User: The target is malate dehydrogenase.
Target sequence: MKITVIGAGNVGATCADVMARKELANEIILVDIIEGIAEGKALDMWETAPVDGTDTRVIGVTNDYSKTKDSDIIVITSGVPRKPGMSRDDLIGTNAKIVKDVTEKAVKYSPDAIIIVVANPLDVMTYTASLVSKKNRNQVFGMAGILDTSRLKAFVAAELNVSTRDIQTLLLGGHGDTMVPLPSYTTVSGIPLSQFLDKEKIEAIVQRTRGGGGEIVKLQGTSAWYAPGAAVAQMVESIVRNQHRILPVCVELKGEYGMKDVFLGVPVKLGKEGIEEIIEVALNDEEKQLLTASSNAVKNVMGVLDNMNLF
Starting binder sequence: SFFWFDDDDDYDNFNGDGWSEEAIMYNLQFLLTFFKERQENGEFDELDARILRIVREQIRRRQ

Structure prediction before any mutation:
């Protein structure tokens, strides 16, 4: 098992570190375009192996995709947040060019790899990677809903003072403020969340979940990396160990939920073939309206990319 | 949008609001390297030129 992580920033490095400690691969290649960063972080991670009792090789390279050859999984974390002076469309175009470039280079050396997209804006960058790779949707998808559900679970667990292990939830839609947390599917040891918390408390947790990324940036001065890295590792674990976990994943819809030609977070079964099944959950009328609004927002952003004629 | 403090940016972080200097400089260096490569490879377009100018100005101000 060989895994390539593209981007040696905080998220990419955390992905590599968590996967190495879990021994999800024999070899992890960490790639960045900035000289020395990937090599230094990879060597530091390799030096943890004797302490942790692990044998995963972590190797960093600067802009040398020949070292990534025959990867089974490619994790794309490359991209930038919006800079002062950039419009939203400037950000979309900039990150789409980055994702296009790294996807082309990686797929050249690993044509059969499963692609996991972490780059933001997540939904449209997953669409970008799909266009570039020309892969079926079971082999190109995005990480977002695992992170968003993990935040919701963490907030519920803190509020109730219970183990995070006992909380199950679902979350649909785009990765952003139009995400659709599903309190109606949220349980604590199989007990509906509404038996523990009143409507006001549940609504506060839902709103905090929507703002989770921004809350962390406001506190620490950069986007999260611990939780995103753990979320990617959970996806990879389900794939490499053929666990068939049902996890929220950004994927192209081809009729599911009555939607097509859009990339949205939905529950999927993850196994050795990537996405092996998309799960259609029953929604009430309010949840359907929220999901439709989320789908329309993602389609609008996908349309911005289409008008740039990058493909 | 409450997530990104701007209704037009529902799903990204605005890198000028609450971001640390280290995070800003990493992202500026990344973009500088990326667009210089595109310039050398002949792939450079009008968007690339505009973004590279923003990146260079931001780097200059932080020296």
């Amino acid at each position: 098992m060989k895994i390539t992580v593209i981007g040696a920033g905080n998220v990419g490095a955390t992905c590599a570190d968590v996967m190495a400690r879990k021994e999800l691969a024999n070899e992890i290649i960490l790639v960045d375009i900035i000289e020395g960063i990937a090599e230094g972080k990879a060597l530091d991670m390799w030096e943890t192996a004797p302490v942790d009792g692990t044998d995963t090789r972590v190797i960093g390279v600067t802009n040398d995709y020949s070292k990534t050859k025959d990867s089974d999984i490619i994790v794309i974390t490359s991209g930038v947040p919006r800079k002062p002076g950039m419009s939203r469309d400037d950000l979309i175009g900039t990150n789409a060019k980055i994702v296009k470039d790294v996807t082309e280079k990686a797929v050249k050396y690993s044509p059969d790899a499963i692609i996991i997209v972490v780059a933001n804006p997540l939904d449209v960058m997953t669409y970008t990677a799909s266009l570039v790779s020309k892969k079926n949707r079971n082999q190109v998808f995005g990480m977002a809903g695992i992170l968003d559900t993990s935040r919701l679970k963490a907030f519920v667990a803190a509020e109730l003072n219970v183990s995070t292990r006992d909380i199950q939830t679902l979350l649909l839609g785009g990765h952003g403020d139009t995400m659709v947390p599903l309190p109606s599917y949220t349980t604590v040891s199989g007990i509906p969340l509404s038996q523990f918390l009143d409507k006001e408390k549940i609504e506060a947790i839902v709103q905090r979940t929507r703002g989770g990324g921004g809350e962390i940036v406001k506190l620490q001065g950069t986007s999260a990396w611990y939780a995103p890295g753990a979320a990617v590792a959970q996806m990879v674990e389900s794939i490499v160990r053929n666990q068939h976990r049902i996890l929220p994943v950004c994927v192209e819809l081809k009729g599911e939920y009555g939607m097509k030609d859009v990339f949205l977070g939905v529950p999927v079964k993850l196994g050795k073939e990537g996405i092996e099944e998309i799960i259609e959950v029953a929604l009430n009328d309010e949840e359907k309206q929220l999901l439709t609004a989320s789908s329309n927002a993602v389609k609008n952003v996908m349309g911005v990319l289409d008008n740039m004629n990058l493909f | 949008s409450f997530f990104w403090f701007d209704d037009d940016d529902d799903y990204d972080n605005f890198n000028g609001d609450g971001w640390s200097e280290e995070a800003i400089m990493y992202n500026l260096q990344f973009l500088l390297t990326f667009f210089k490569e595109r310039q050398e490879n002949g792939e450079f377009d009008e968007l690339d030129a505009r973004i590279l100018r923003i990146v260079r100005e931001q780097i200059r101000r932080r020296q």
Every structure and binding effect discussed here is computed, judged by a model from the interface; none is measured. The first step is R50K. Arg50, on the binder's second helix, forms a salt bridge with the target's Asp90. If it isn't too much trouble, could you let me know whether this change is likely to hurt the interaction with the target?

Expert: No, the interaction probably stays the same, so the parent, meaning the best design so far, is still the starting one. Lys50 keeps the salt bridge to Asp90 and also lies against it. The likely reason is that one positive charge stands in for another. The modelled pose shifts a little elsewhere: the binder's Leu28 and Leu31 both lose their contact with the target's Lys83.

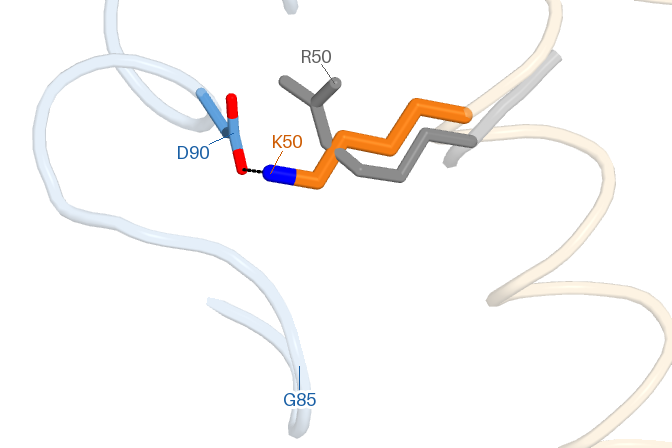
R50K beside the target's Asp90 and Gly85, with the old side chain in gray, the new one in orange and the target's residues in blue. These views use one predicted model apiece and draw its polar contacts as dashes; the text follows the consensus of the predictions, so the two can differ.

User: Next is N13F, in the binder's long first loop. Asn13 makes only slight contact with the target's Arg82 and Val217. Does this change cost us anything in binding to the target?

Expert: No cost; binding is predicted to hold, and the parent is unchanged. Phe13 turns to a different patch, resting on the target's Asn120 and Pro121. Meanwhile the binder's Phe14 loses its contact with Arg82, and Leu28 and Leu31 lose theirs with Lys83. The new aromatic contact is probably offset by those losses.

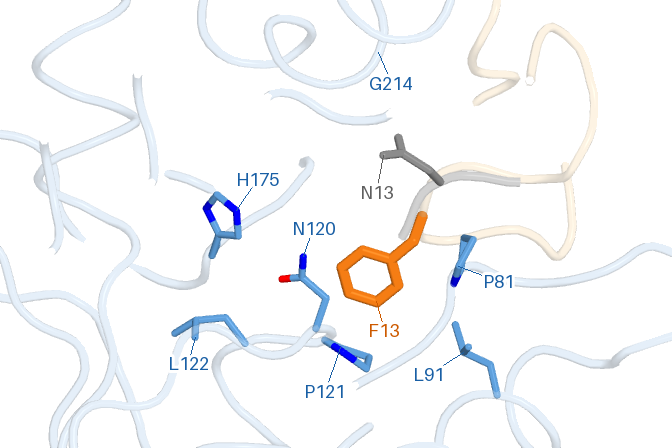
N13F, with the target's Asn120 and Pro121 among the residues around it.

User: Now F2I, near the start of the same loop. Phe2 has no lasting contact with the target. Keep or toss, binding-wise?

Expert: Either. Binding is predicted to be unaffected, so the parent stays as it is. Ile2 finds no lasting contact either. Swapping one greasy side chain for a smaller one probably matters little where neither meets the target.

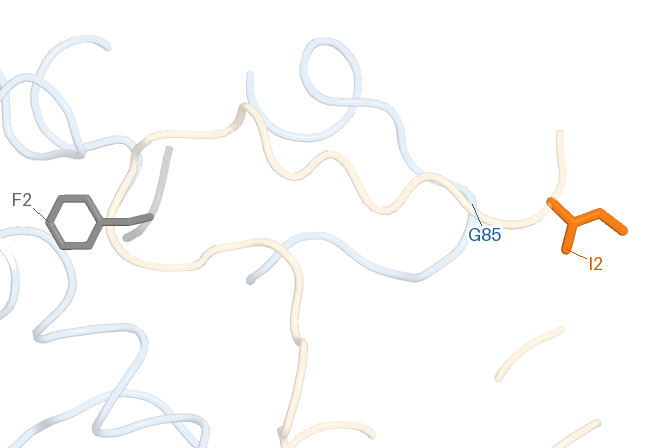
F2I, with the target's Gly85 drawn for reference.

User: The next step is R38M, on the binder's first helix. Arg38 lies along the target's Lys97, even though both are positively charged. Report the expected binding outcome relative to the parent.

Expert: Likely impaired relative to the parent, which is kept. Met38 removes the like charge but makes only slight contact with Lys97. The binder's Asp48 now rests against Lys97, yet this doesn't make up the difference in the prediction. It seems that the contact made by arginine's long side chain is worth more here than relief from the repulsion.

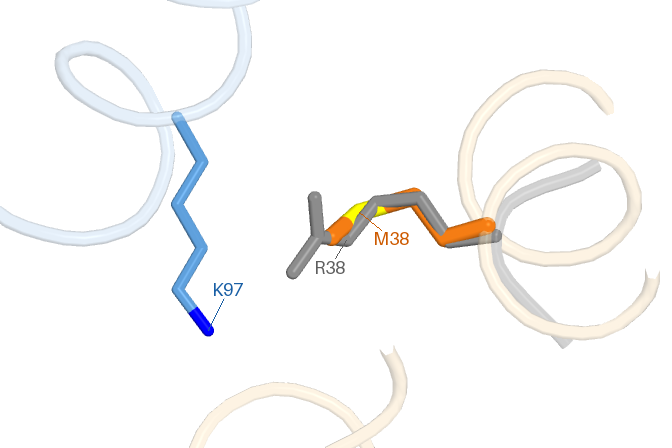
R38M next to the target's Lys97.

User: Then Y26F, also on the first helix, where Tyr26 rests on the target's Ile34. True or false: with this change, the binder no longer binds the target as well as the parent.

Expert: True, it is predicted to bind less well, and the parent stands. Phe26 has no lasting contact with the target, although the binder's Thr33 now touches Ile34. The change removes only a hydroxyl, so this position probably benefits from that polar group. The contacts alone don't show why losing it also costs the packing on Ile34.

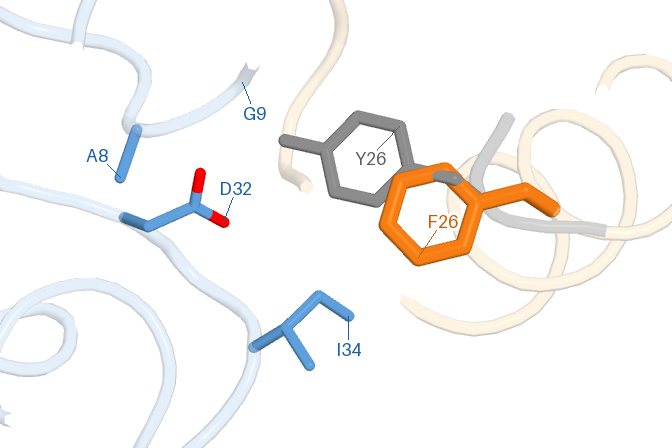
Y26F, with the target's Ala8, Gly9, Asp32 and Ile34 around it.

User: Back in the first loop, D9Q replaces Asp9, which has no lasting contact with the target. If it isn't too much trouble, could you let me know whether this change is likely to hurt the interaction with the target?

Expert: No, the interaction probably stays the same, and the parent is unchanged. Gln9 only grazes the target's Asp177 and Gly211. The binder's Trp4 gains contacts with the target's Val11, Val118 and Asn120, but the prediction shows no clear benefit from them. The contacts don't explain why.

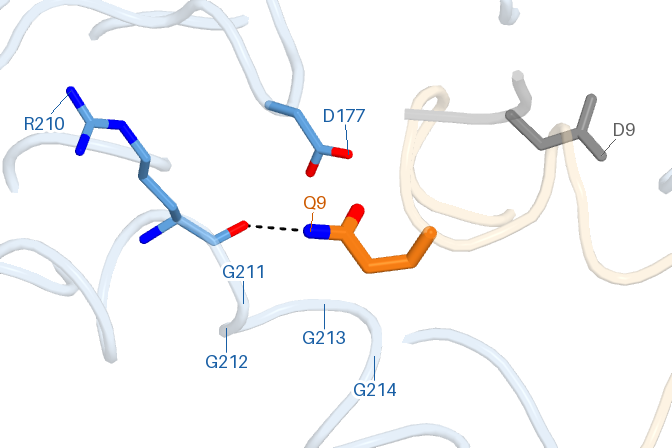
D9Q near the target's Asp177 and the glycine-rich stretch from Gly211 to Gly214.

User: The next step is F34I, on the first helix. Phe34 lies across the target's Lys97, Ile98 and Asp101. Does this change cost us anything in binding to the target?

Expert: Yes, binding is predicted to be lost, and by a large margin; the parent stays. Ile34 still touches Ile98 but no longer reaches Lys97 or Asp101. The binder's Leu47 also comes away from Asp90. A smaller side chain without an aromatic ring probably can't cover the same surface.

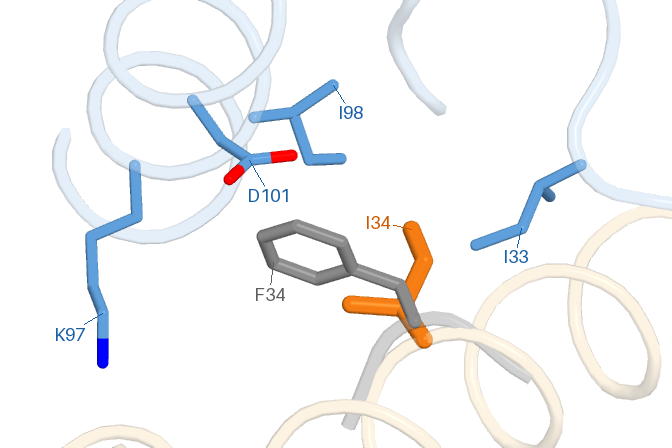
F34I against the target's Ile33, Lys97, Ile98 and Asp101.

User: Consider W19F, in the first loop. Trp19 sits against the target's Pro81, Val217, Thr222 and Ser223. Keep or toss, binding-wise?

Expert: Either. Binding is predicted to hold level, so the parent carries on unchanged. Phe19 keeps Pro81, Val217 and Thr222, gives up Ser223 and adds Gly221. A smaller aromatic ring apparently still covers most of this patch.

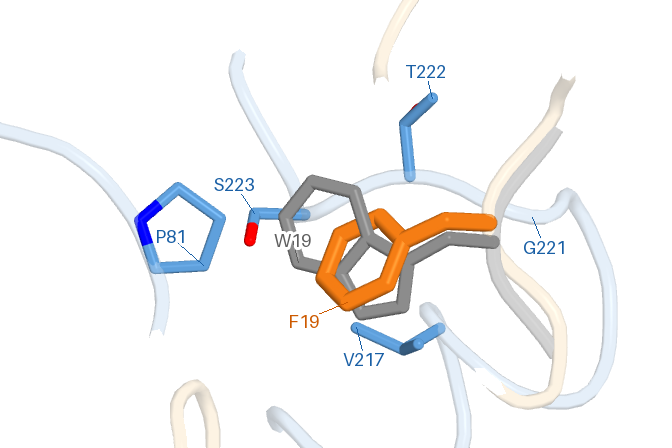
W19F among the target's Pro81, Val217, Gly221, Thr222 and Ser223.

User: Moving to the second helix, I51K replaces Ile51, which nestles against the target's Met86 and Asp90. Report the expected binding outcome relative to the parent.

Expert: Likely impaired relative to the parent, and severely, so the parent is kept. Lys51 does find polar partners: its side chain hydrogen-bonds to Thr94 and to the backbone of Asp90. But it gives up Met86, and the binder's Leu47 loses Asp90 as well. Putting a charge where a greasy side chain met Met86 probably costs more than the new hydrogen bonds return.

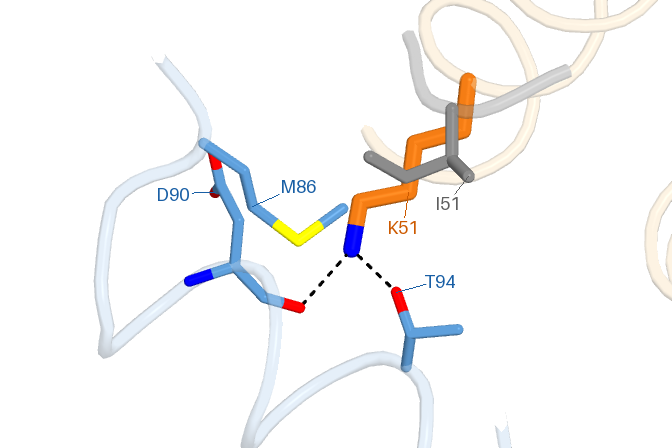
I51K with the target's Met86, Asp90 and Thr94.

User: Position 38 comes up again, this time as R38A. In the parent, Arg38 still lies along the target's Lys97. True or false: with this change, the binder no longer binds the target as well as the parent.

Expert: True, it is predicted to bind less well, and the parent remains. Ala38 has no lasting contact with the target. The binder's Ser20 and Leu28 also lose packing, on Gly221 and Lys83. As with methionine, removing the like charge doesn't help, which again suggests that the arginine's reach along Lys97 is what counts.

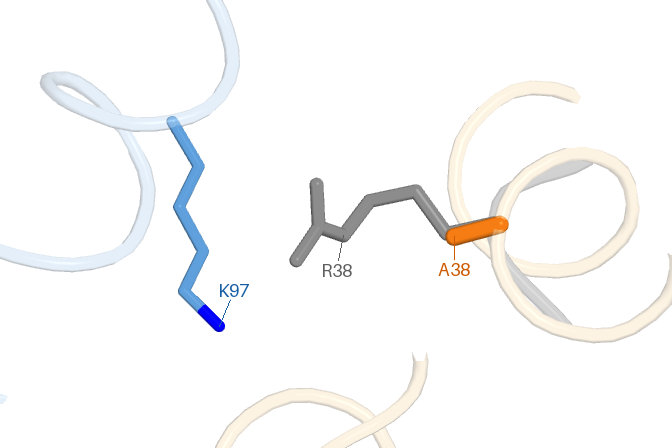
R38A facing the target's Lys97.

User: Next is N15F, in the first loop. Asn15 pairs backbone to backbone with the target's Arg82 and rests on Lys83. If it isn't too much trouble, could you let me know whether this change is likely to hurt the interaction with the target?

Expert: No, the interaction probably stays the same, and the parent is unchanged. Phe15 no longer shows the backbone hydrogen bond, but it packs against Pro81, Lys83 and Pro84. The broader greasy contact probably makes up for the lost bond.

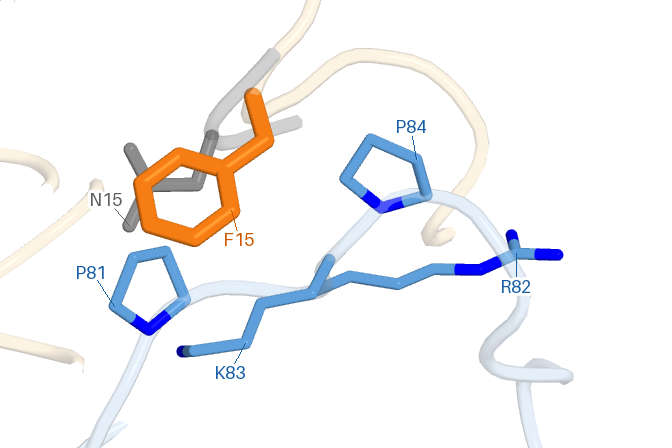
N15F over the target's Pro81, Arg82, Lys83 and Pro84.

User: Now Q58D, towards the end of the second helix. Gln58 only brushes the target's Pro84. Does this change cost us anything in binding to the target?

Expert: No, it is predicted to gain binding, so Q58D is carried forward and the design with it becomes the parent. Asp58 forms a salt bridge with the target's Lys83 and packs on it, while the binder's Leu31 loses its own contact there. The likely reason is simple charge pairing: a neutral side chain has given way to a negative one beside a lysine.

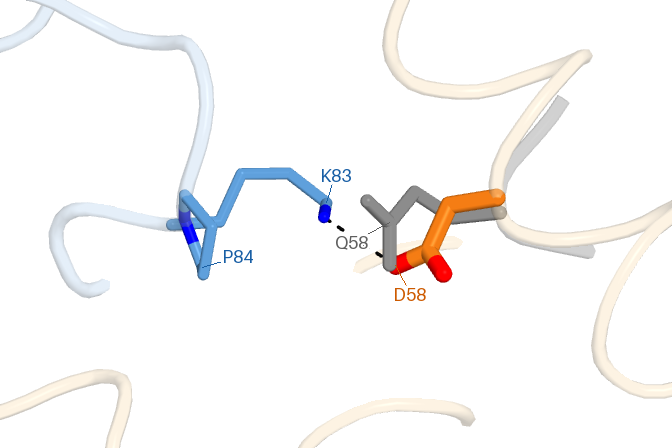
Q58D reaching the target's Lys83, with Pro84 nearby.

User: On the parent with Asp58, the next step is A23E, early in the first helix. Ala23 makes only slight contact with the target's Gly221 and Thr222. Keep or toss, binding-wise?

Expert: Keep; binding is predicted to improve, and the parent now carries both Q58D and A23E. Glu23 packs on Thr222, which a longer side chain can cover better than alanine. The pose shifts too: the binder's Phe5 gains Arg88, while Phe30 loses Val80. No charged partner for Glu23 appears, so its extra reach is the safer explanation.

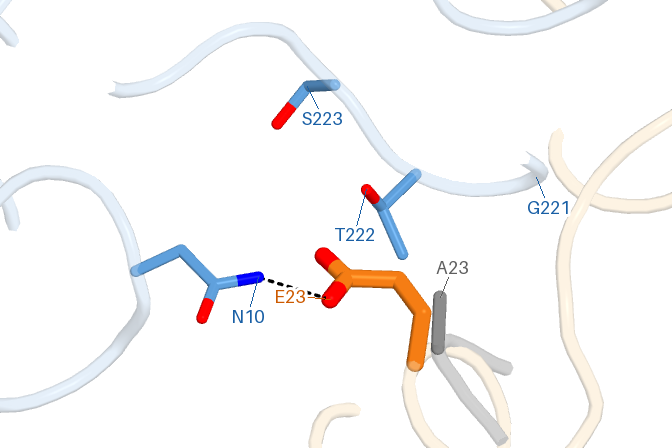
A23E beside the target's Asn10, Gly221, Thr222 and Ser223.

User: With both changes in place, D10H alters the first loop. Asp10 now just grazes the target's Gly213. Report the expected binding outcome relative to the parent.

Expert: Likely comparable to the parent, which stays as it is. His10 packs on the target's Asp177, but the binder's Phe5 lets go of Arg88 and Gly18 loses its backbone hydrogen bond with Gly221. The gain and the losses probably cancel.

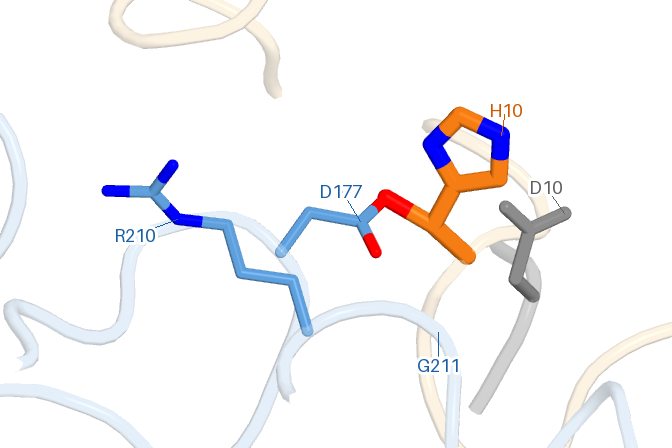
D10H near the target's Asp177, Arg210 and Gly211.

User: Then N27H, on the first helix, where Asn27 sits on the target's Val80 and Pro81. True or false: with this change, the binder no longer binds the target as well as the parent.

Expert: False; it is predicted to bind just as well, though no better, so the parent is kept. His27 rests on the same two residues. Elsewhere, the binder's Ile54 gains Met86 and Gly18 loses its backbone bond with Gly221. Both side chains are polar and seem to suit this spot equally.

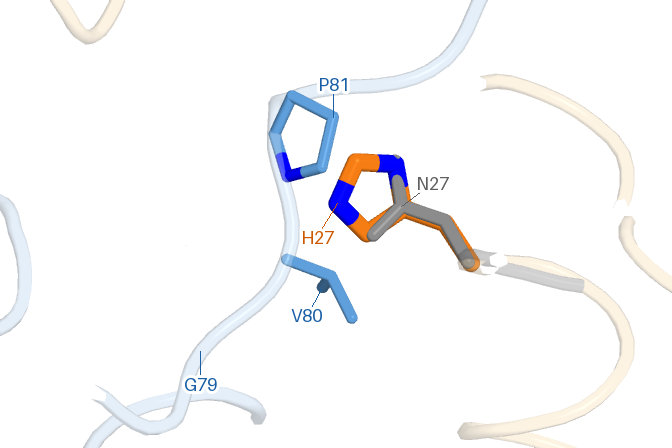
N27H on the target's Gly79, Val80 and Pro81.

User: Which design comes out on top?

Expert: The parent carrying Q58D/A23E, which is predicted to bind far better than the starting design. Each change improved the prediction when it was made alone.
Final binder sequence: SFFWFDDDDDYDNFNGDGWSEEEIMYNLQFLLTFFKERQENGEFDELDARILRIVREDIRRRQ

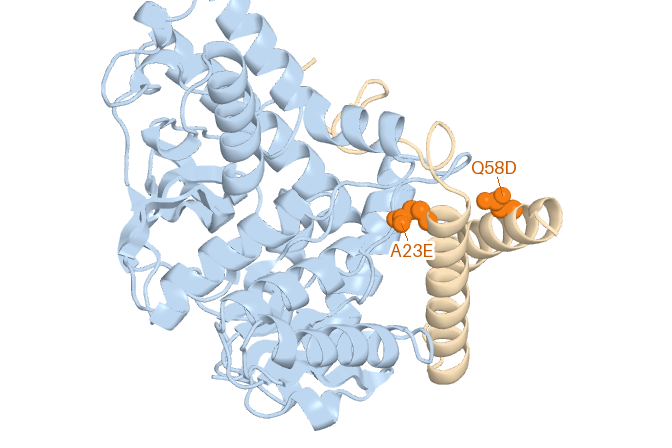
The whole final complex, with the target in pale blue, the binder in pale orange, and the two side chains that differ from the start, Asp58 and Glu23, as orange spheres.

User: So what does this target want from a binder?

Expert: The predictions favor a greasy core with well-placed charges around it. At the core, position 34 wants a large aromatic side chain across Lys97, Ile98 and Asp101, and position 51 wants a greasy one against Met86 and Asp90. Those two positions gave the heaviest predicted losses, with isoleucine and lysine respectively.

Around the core, position 26 favors tyrosine over phenylalanine. In the final model, Tyr26 hydrogen-bonds to Asp32 and to the backbone of Gly9, which fits a role for its hydroxyl. Position 38 favors arginine over methionine or alanine, despite the nearby Lys97. Position 50 accepts either arginine or lysine opposite Asp90. An acid at position 58 suits Lys83, and a longer side chain such as glutamate at position 23 suits Thr222.

The first loop looks more forgiving. The single changes tried at positions 2, 9, 10, 13 and 15 left the prediction about level, as did phenylalanine for tryptophan at 19. On the first helix, histidine for asparagine at 27 did the same. One substitution per position is thin evidence, though, so other side chains there could behave differently.

What the predictions advise against is shrinking Phe34, placing a charge at 51, trimming Arg38 or stripping the hydroxyl from Tyr26. They also caution against counting contacts: several changes gained new ones without any predicted benefit, usually while others were lost elsewhere.